# Mutations in a minibinder designed against FecA

The target was the Fe(3+) dicitrate transport protein FecA from Enterobacteriaceae.

Target sequence: MTSATLTPTLDNVSVYASYAYVNAEIREKGDTYGNQVPFSPKHKGTLGVDYKLGSWTFNLNSDFQSSQFADNANTVKESADGSTGRIPGFMLWGASVAYDFGPQMADLNLAFGVKNIFDQDYFIRSYDDNNKGIYAGQPRTLYMQGALKF

Starting binder sequence: GSLPIYVEFDANGHATKEIIYEREVDEDGNVTVTITEREGGDVDSDGDLLEYLDLFRNLAAEAAAEAAALAAQ

Predicted structure:
Amino acid sequence: MTSATLTPTLDNVSVYASYAYVNAEIREKGDTYGNQVPFSPKHKGTLGVDYKLGSWTFNLNSDFQSSQFADNANTVKESADGSTGRIPGFMLWGASVAYDFGPQMADLNLAFGVKNIFDQDYFIRSYDDNNKGIYAGQPRTLYMQGALKF
Amino acid sequence: GSLPIYVEFDANGHATKEIIYEREVDEDGNVTVTITEREGGDVDSDGDLLEYLDLFRNLAAEAAAEAAALAAQ
């Protein structure tokens, strides 16, 4: 596995990026030797920019990954039940704005944002219980977050 | 303590997911963090964005008043 992370910073601007390349191949002898290990996309990464202006922080971000396979045979065509076939890659964009209210407001930080700005259809894999499944990814979603310190 | 609240909204502006983090420190110094997640119909707010803004404003005002009272001692 090869990965890299870059976090250059200017006074008001922070840029972050990371990238990972994974080439996982099946090495057991047999019909699937040399195929890509299922659920192992080769390319994954993130990038984003934070811009601070006084008490405001603005963020634009992206997460992406390449396509992957759902079985050892590396089946491309999706089966009728969706259990096999190539899972397409995606590139998702998000943005947010946050405001720091300062000590008189208990250092309240209030943020608003949007996930999946372009409402891209995509699929994710669950690792919660080893009963792995393919689930639809979250659509465009508005959110708010608040935090304060006592 | 610090109390983050995270809320997601649907296209009509109604809350659909709420995550609340509560941190408590008892008299012996033990820290308990409770995470409460509500989704769909279990979100007990009929709330839109403005109601959550009011909640944060009230919580921040209460915390600031408590800090001011402690400093006066």

Nothing was measured in the laboratory: all structures and effects on binding were computational predictions.

## 1. Y6L and Y52V

With Y6L and Y52V, the binder ranked below the starting design in predicted binding. Binder Y6, on the first strand, had hydrogen-bonded to target K115 and rested against Y143, while the binder's helical Y52 had contacted target M144. Smaller aliphatic side chains may have replaced these contacts poorly, but the variant could not be placed reliably.

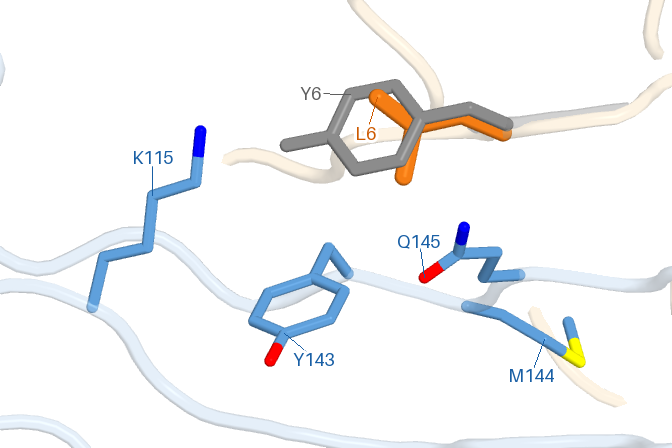
Y6L near target K115 and Y143, with the old side chain gray, the new one orange and target residues blue. Each close-up shows one of several predicted models, with close polar atoms joined by dashes; the text follows the consensus of the predictions, so the two can differ.

## 2. Y52W and L53D

The predicted effect of Y52W and L53D on binding was negative. Binder L53 had lain against target L110, F112 and M144, the last shared with binder Y52. The new arrangement was uncertain, but burying aspartate in this hydrophobic patch would probably be costly, and tryptophan may have crowded it.

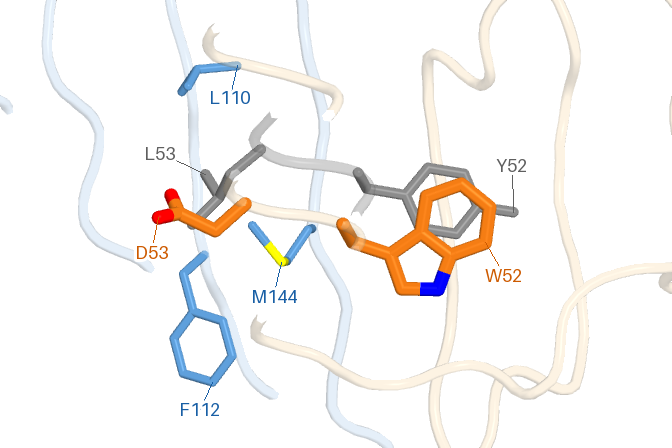
L53D and Y52W with target L110, F112 and M144.

## 3. L53K and F56M

L53K with F56M was a large predicted loss for binding. Binder F56 had covered target L108, L110, M144 and G146, beside the patch under binder L53. No dependable pose emerged; adding a charge while removing an aromatic ring plausibly spoiled the helix's nonpolar face.

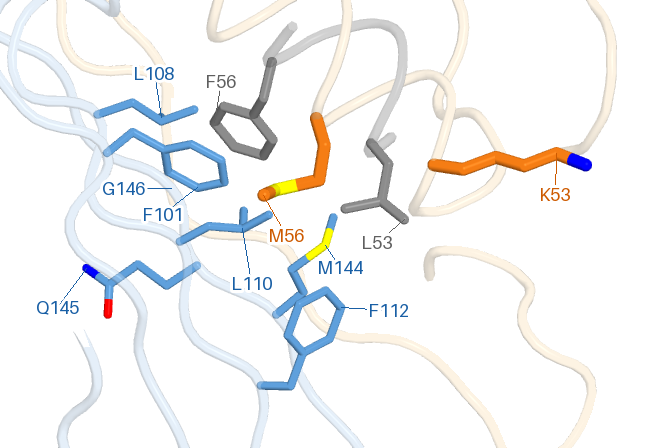
F56M and L53K, superposed on the earlier pose, with target L108, L110, F112 and M144.

## 4. L3T and F9V

Adding L3T and F9V was expected to weaken binding. Binder L3 and F9 had formed backbone hydrogen bonds with target L148 and L142, respectively, and the phenylalanine had also contacted target L142, Y143 and M144. Both replacements suit strands, so lost hydrophobic surface was a possible cause, although the new contacts were unresolved.

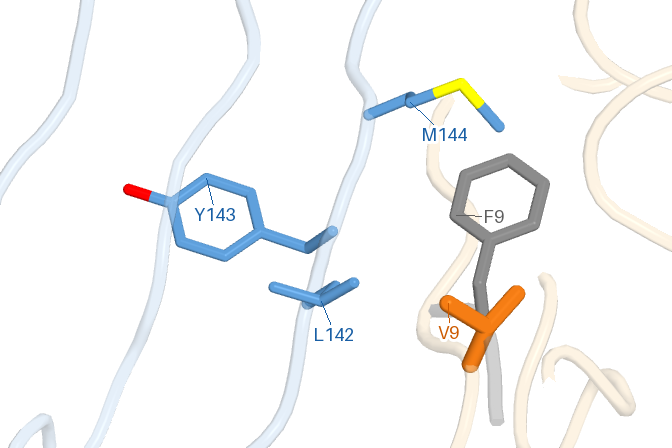
F9V with target L142, Y143 and M144.

## 5. Y6M and V7K

With Y6M and V7K, predicted binding fell below that of the starting design. Methionine could not reproduce binder Y6's hydrogen bond to target K115. Binder V7 had paired with the backbone of target M144, and lysine may have brought charge into nonpolar surroundings. The binder's position was uncertain.

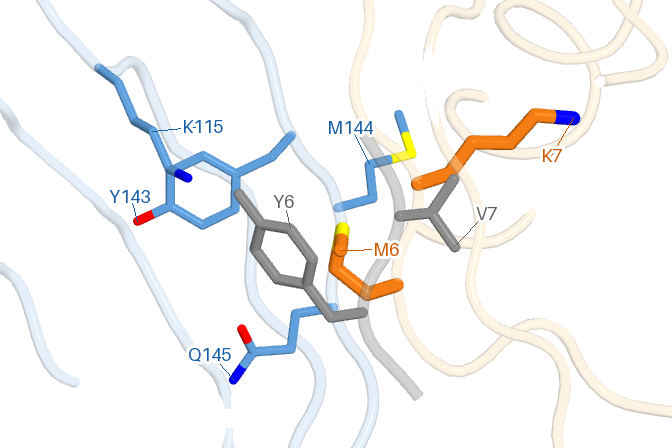
Y6M and V7K with target K115, Y143 and M144.

## 6. Y6R and V7R

The computed effect of Y6R and V7R on binding was strongly negative. Arginines at the binder positions that had met target K115 and M144 could have repelled the former and suited the latter poorly. No reliable complex was available to support this inference.

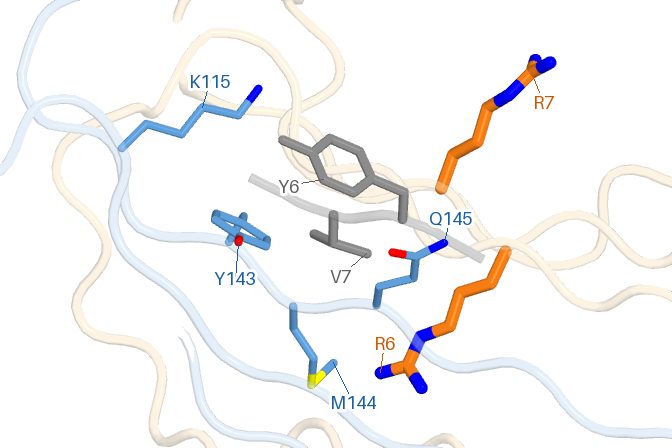
Y6R and V7R, superposed on the earlier pose, with target K115, Y143 and M144.

## 7. Y6F and F9L

Y6F with F9L was a predicted loss for binding. Although conservative, the mutations removed both the hydroxyl suited to bonding with target K115 and the ring that had lain on target L142, Y143 and M144. Either could have mattered, and the new geometry remained unclear.

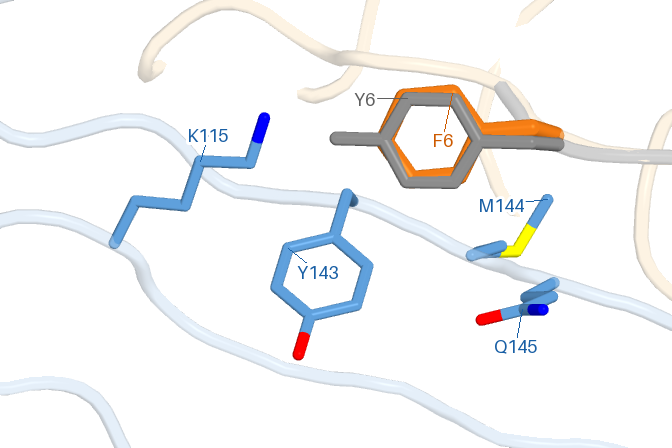
Y6F with target K115, Y143, M144 and Q145.

## 8. G1W and A64N

Adding G1W and A64N was expected to leave binding about the same. Binder A64 had only grazed the target, whereas N64 hydrogen-bonded to the backbone of target loop residues Q104 and A106. Binder W1 leaned on target F150 in place of glycine's backbone bond, and binder S2 and L3 lost their bonds to target L148. Gains and losses may have cancelled, and neither mutation was kept.

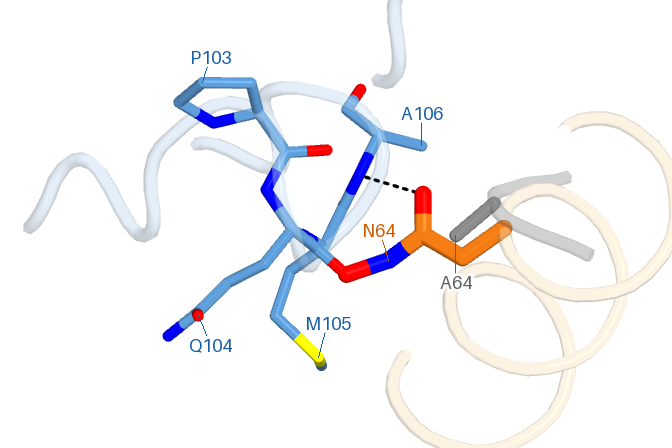
A64N with target P103, Q104, M105 and A106.

## 9. Y6S and A60M

With Y6S and A60M, the variant ranked below the starting design in predicted binding. Serine was probably too short to replace binder Y6 against target K115 and Y143. Methionine may have overfilled the space where binder A60 had met target M105 and L108, though no trustworthy pose was obtained.

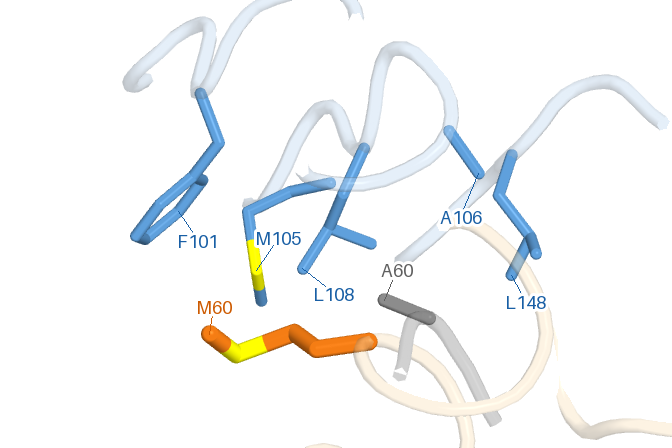
A60M, superposed on the earlier pose, with target M105, A106 and L108.

## 10. P4Q and L49Q

The predicted effect of P4Q and L49Q on binding was strongly positive, and this variant became the best design so far. Binder P4 had scarcely reached target G146 and A147, whereas Q4 packed against target Q145 and A147. Replacing proline also restored a backbone NH, which may have regularized the pairing strand. Binder Q49 largely gave up leucine's contacts with target F112 and M144, making P4Q the likelier contributor.

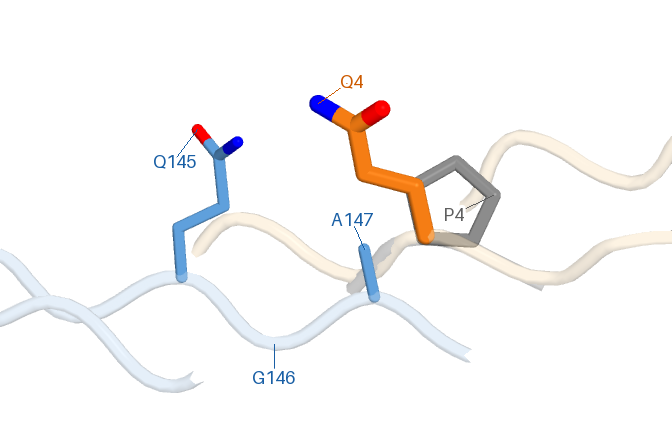
P4Q with target Q145, G146 and A147.

## 11. L3N and F9N

L3N with F9N was a large predicted loss for binding relative to the new best design. Besides pairing through their backbones, binder L3 had packed against target L148, and binder F9 against target Y143 and M144. Asparagine, polar and a poor strand former, may have undermined both roles; the resulting pose was unreliable.

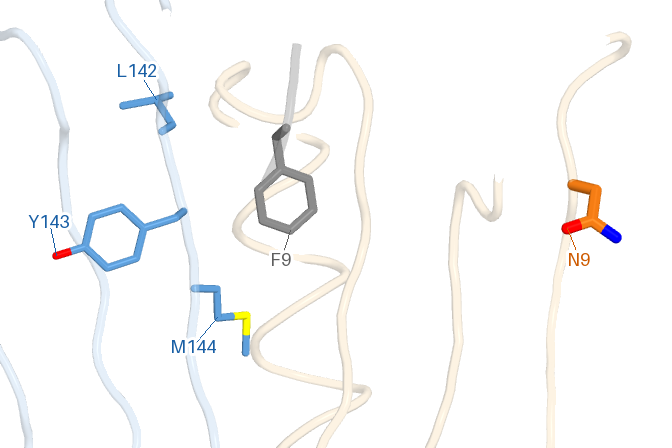
F9N, superposed on the earlier pose, with target L142, Y143 and M144.

## 12. Y6V and F56E

Adding Y6V and F56E was expected to make binding much weaker. The binder shifted, and its V6 touched target Y143 and Q145 without bonding to K115. Binder E56 left the hydrophobic site around target L110 and M144 and merely brushed target Y127, suggesting that the site could not accommodate a carboxylate.

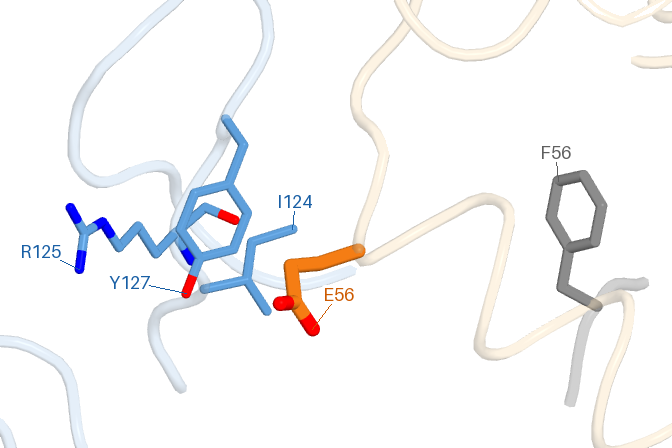
F56E, with the old binder superposed on the new pose, near target I124, R125 and Y127.

## 13. S45T and Q49L

With S45T and Q49L, the binder ranked alongside the best design so far in predicted binding and was not retained. Binder loop position 45 made no persistent target contact with either side chain. Binder L49 regained its packing against target F112 and M144, apparently to little benefit.

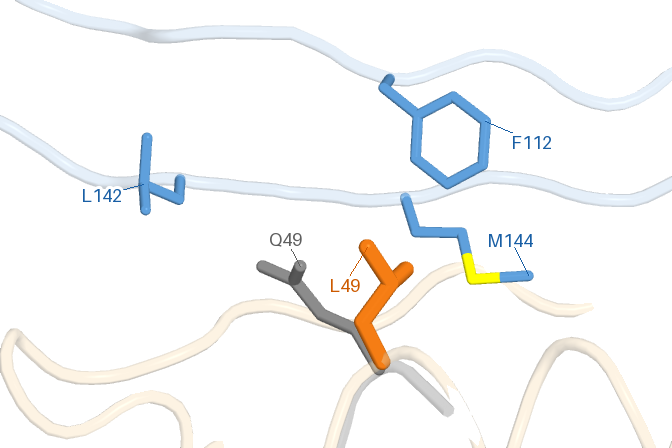
Q49L with target F112, L142 and M144.

## 14. E8S and E24T

The modelled effect of E8S and E24T on binding was negative. Binder E8 had formed a salt bridge with target K115, hydrogen-bonded to Q138 and rested on T141; serine kept only glancing contacts. Binder position 24 contacted target F150 before and after, so the lost polar interactions were the more plausible cause.

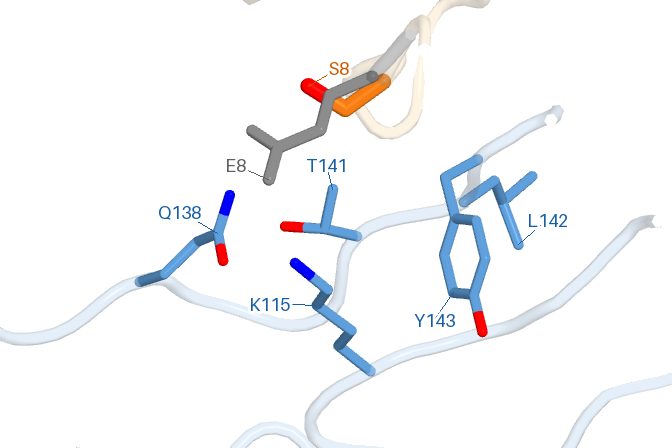
E8S with target K115, Q138 and T141.

## 15. V33E and Q49L

V33E with Q49L was predicted to be binding-neutral and was not carried forward. Binder position 33, on the third strand, had no lasting target contact in either form. Leucine again restored packing against target F112 and M144 without an evident advantage.

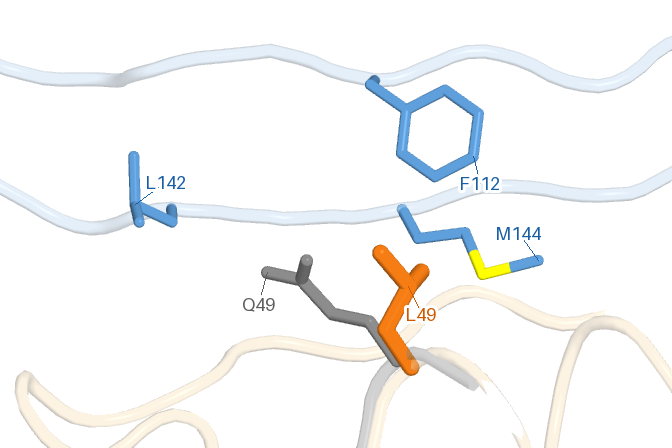
Q49L beside target F112, L142 and M144.

## 16. A11S and Q49L

Adding A11S and Q49L was expected to make little difference to binding, and neither was kept. Binder loop position 11 stayed out of steady contact, while binder L49 met target F112 and M144. These neutral reversions pointed to P4Q as the source of the gain in variant 10, although each included another mutation.

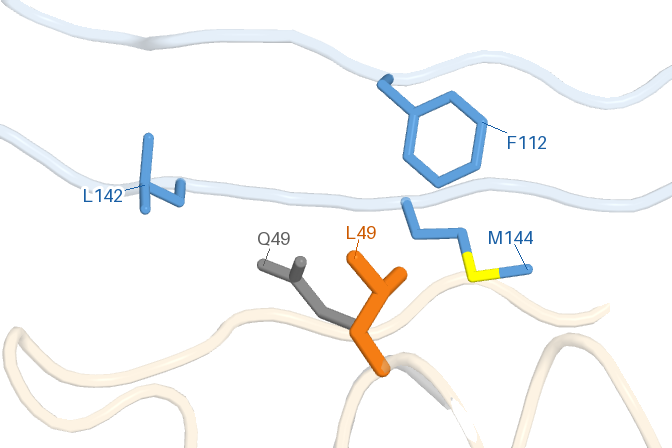
Q49L near target F112, L142 and M144.

## 17. S2P and D54A

With S2P and D54A, the binder ranked above the best design so far in predicted binding and replaced it. Binder position 2 only skimmed the target before and after, and position 54 made no stable contact, so neither directly explained the gain. Elsewhere, binder Y6, F9 and L59 gained packing against target Q145, L142 and L108, respectively, while losses included binder G1's backbone bond to target F150.

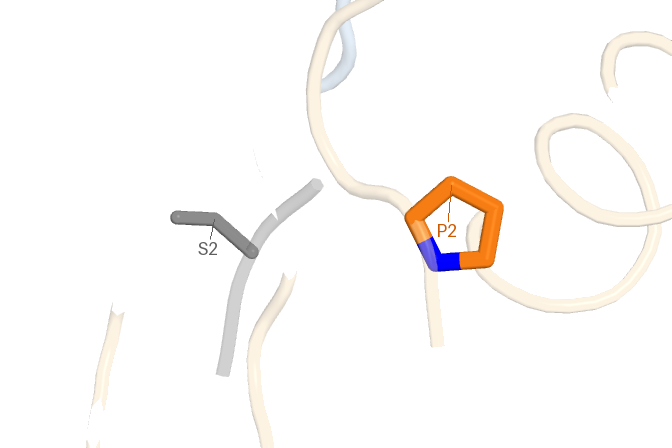
S2P, with the old binder superposed on the new pose and no target residue close enough to draw.

## 18. E8D and A63M

The predicted effect of E8D and A63M on binding was strongly negative. Binder D8 preserved glutamate's interactions with target K115, Q138 and T141. Binder M63 reached target F150 and kept L148 but lost alanine's contacts with target M105 and L108, while binder L59 lost packing against target L108 and G146. Methionine may have wedged the helix away, although a cost from the shorter aspartate could not be excluded.

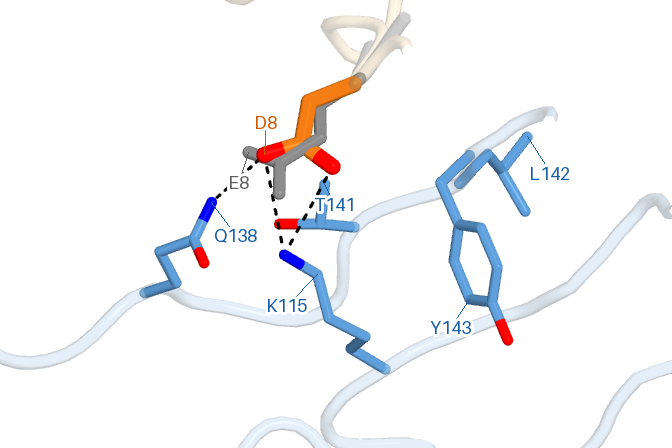
E8D with target K115, Q138 and T141.

## Final design

Variant 17 was the best overall, carrying S2P, P4Q, L49Q and D54A, and was predicted to bind far better than the starting design.

Final binder sequence: GPLQIYVEFDANGHATKEIIYEREVDEDGNVTVTITEREGGDVDSDGDQLEYLALFRNLAAEAAAEAAALAAQ

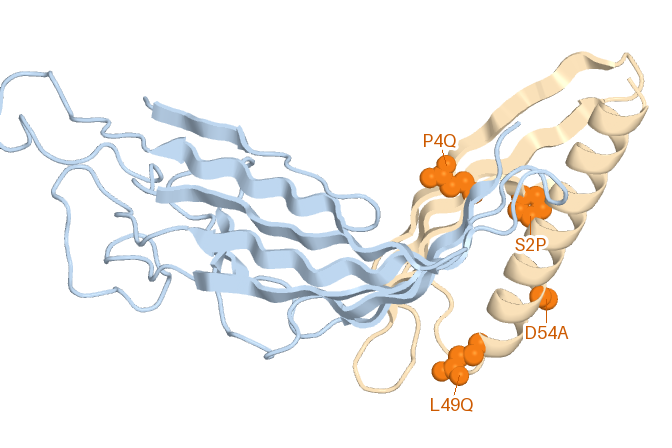
The final complex, with the target pale blue, the binder pale orange and side chains differing from the start as orange spheres.

## What the predictions favored

The predictions favored a binder strand whose L3, I5, V7 and F9 backbones paired with target L148, G146, M144 and L142. On that strand, the preferred side chains appeared to be glutamine rather than proline at 4, phenylalanine at 9, and tyrosine at 6 and glutamate at 8 to engage target K115. On the binder helix, large hydrophobic F56 and L59 covered the surface around target L108, L110 and M144, while small A63, A64 and A67 fitted against target M105. Binder position 49 accepted either leucine or glutamine.

Changes to avoid in the binder included charges at 7, 53 or 56, polar residues at 3, replacement of Y6, E8 or F9, and added bulk at 60 or 63. Because every variant combined mutations, these individual preferences remained inferences.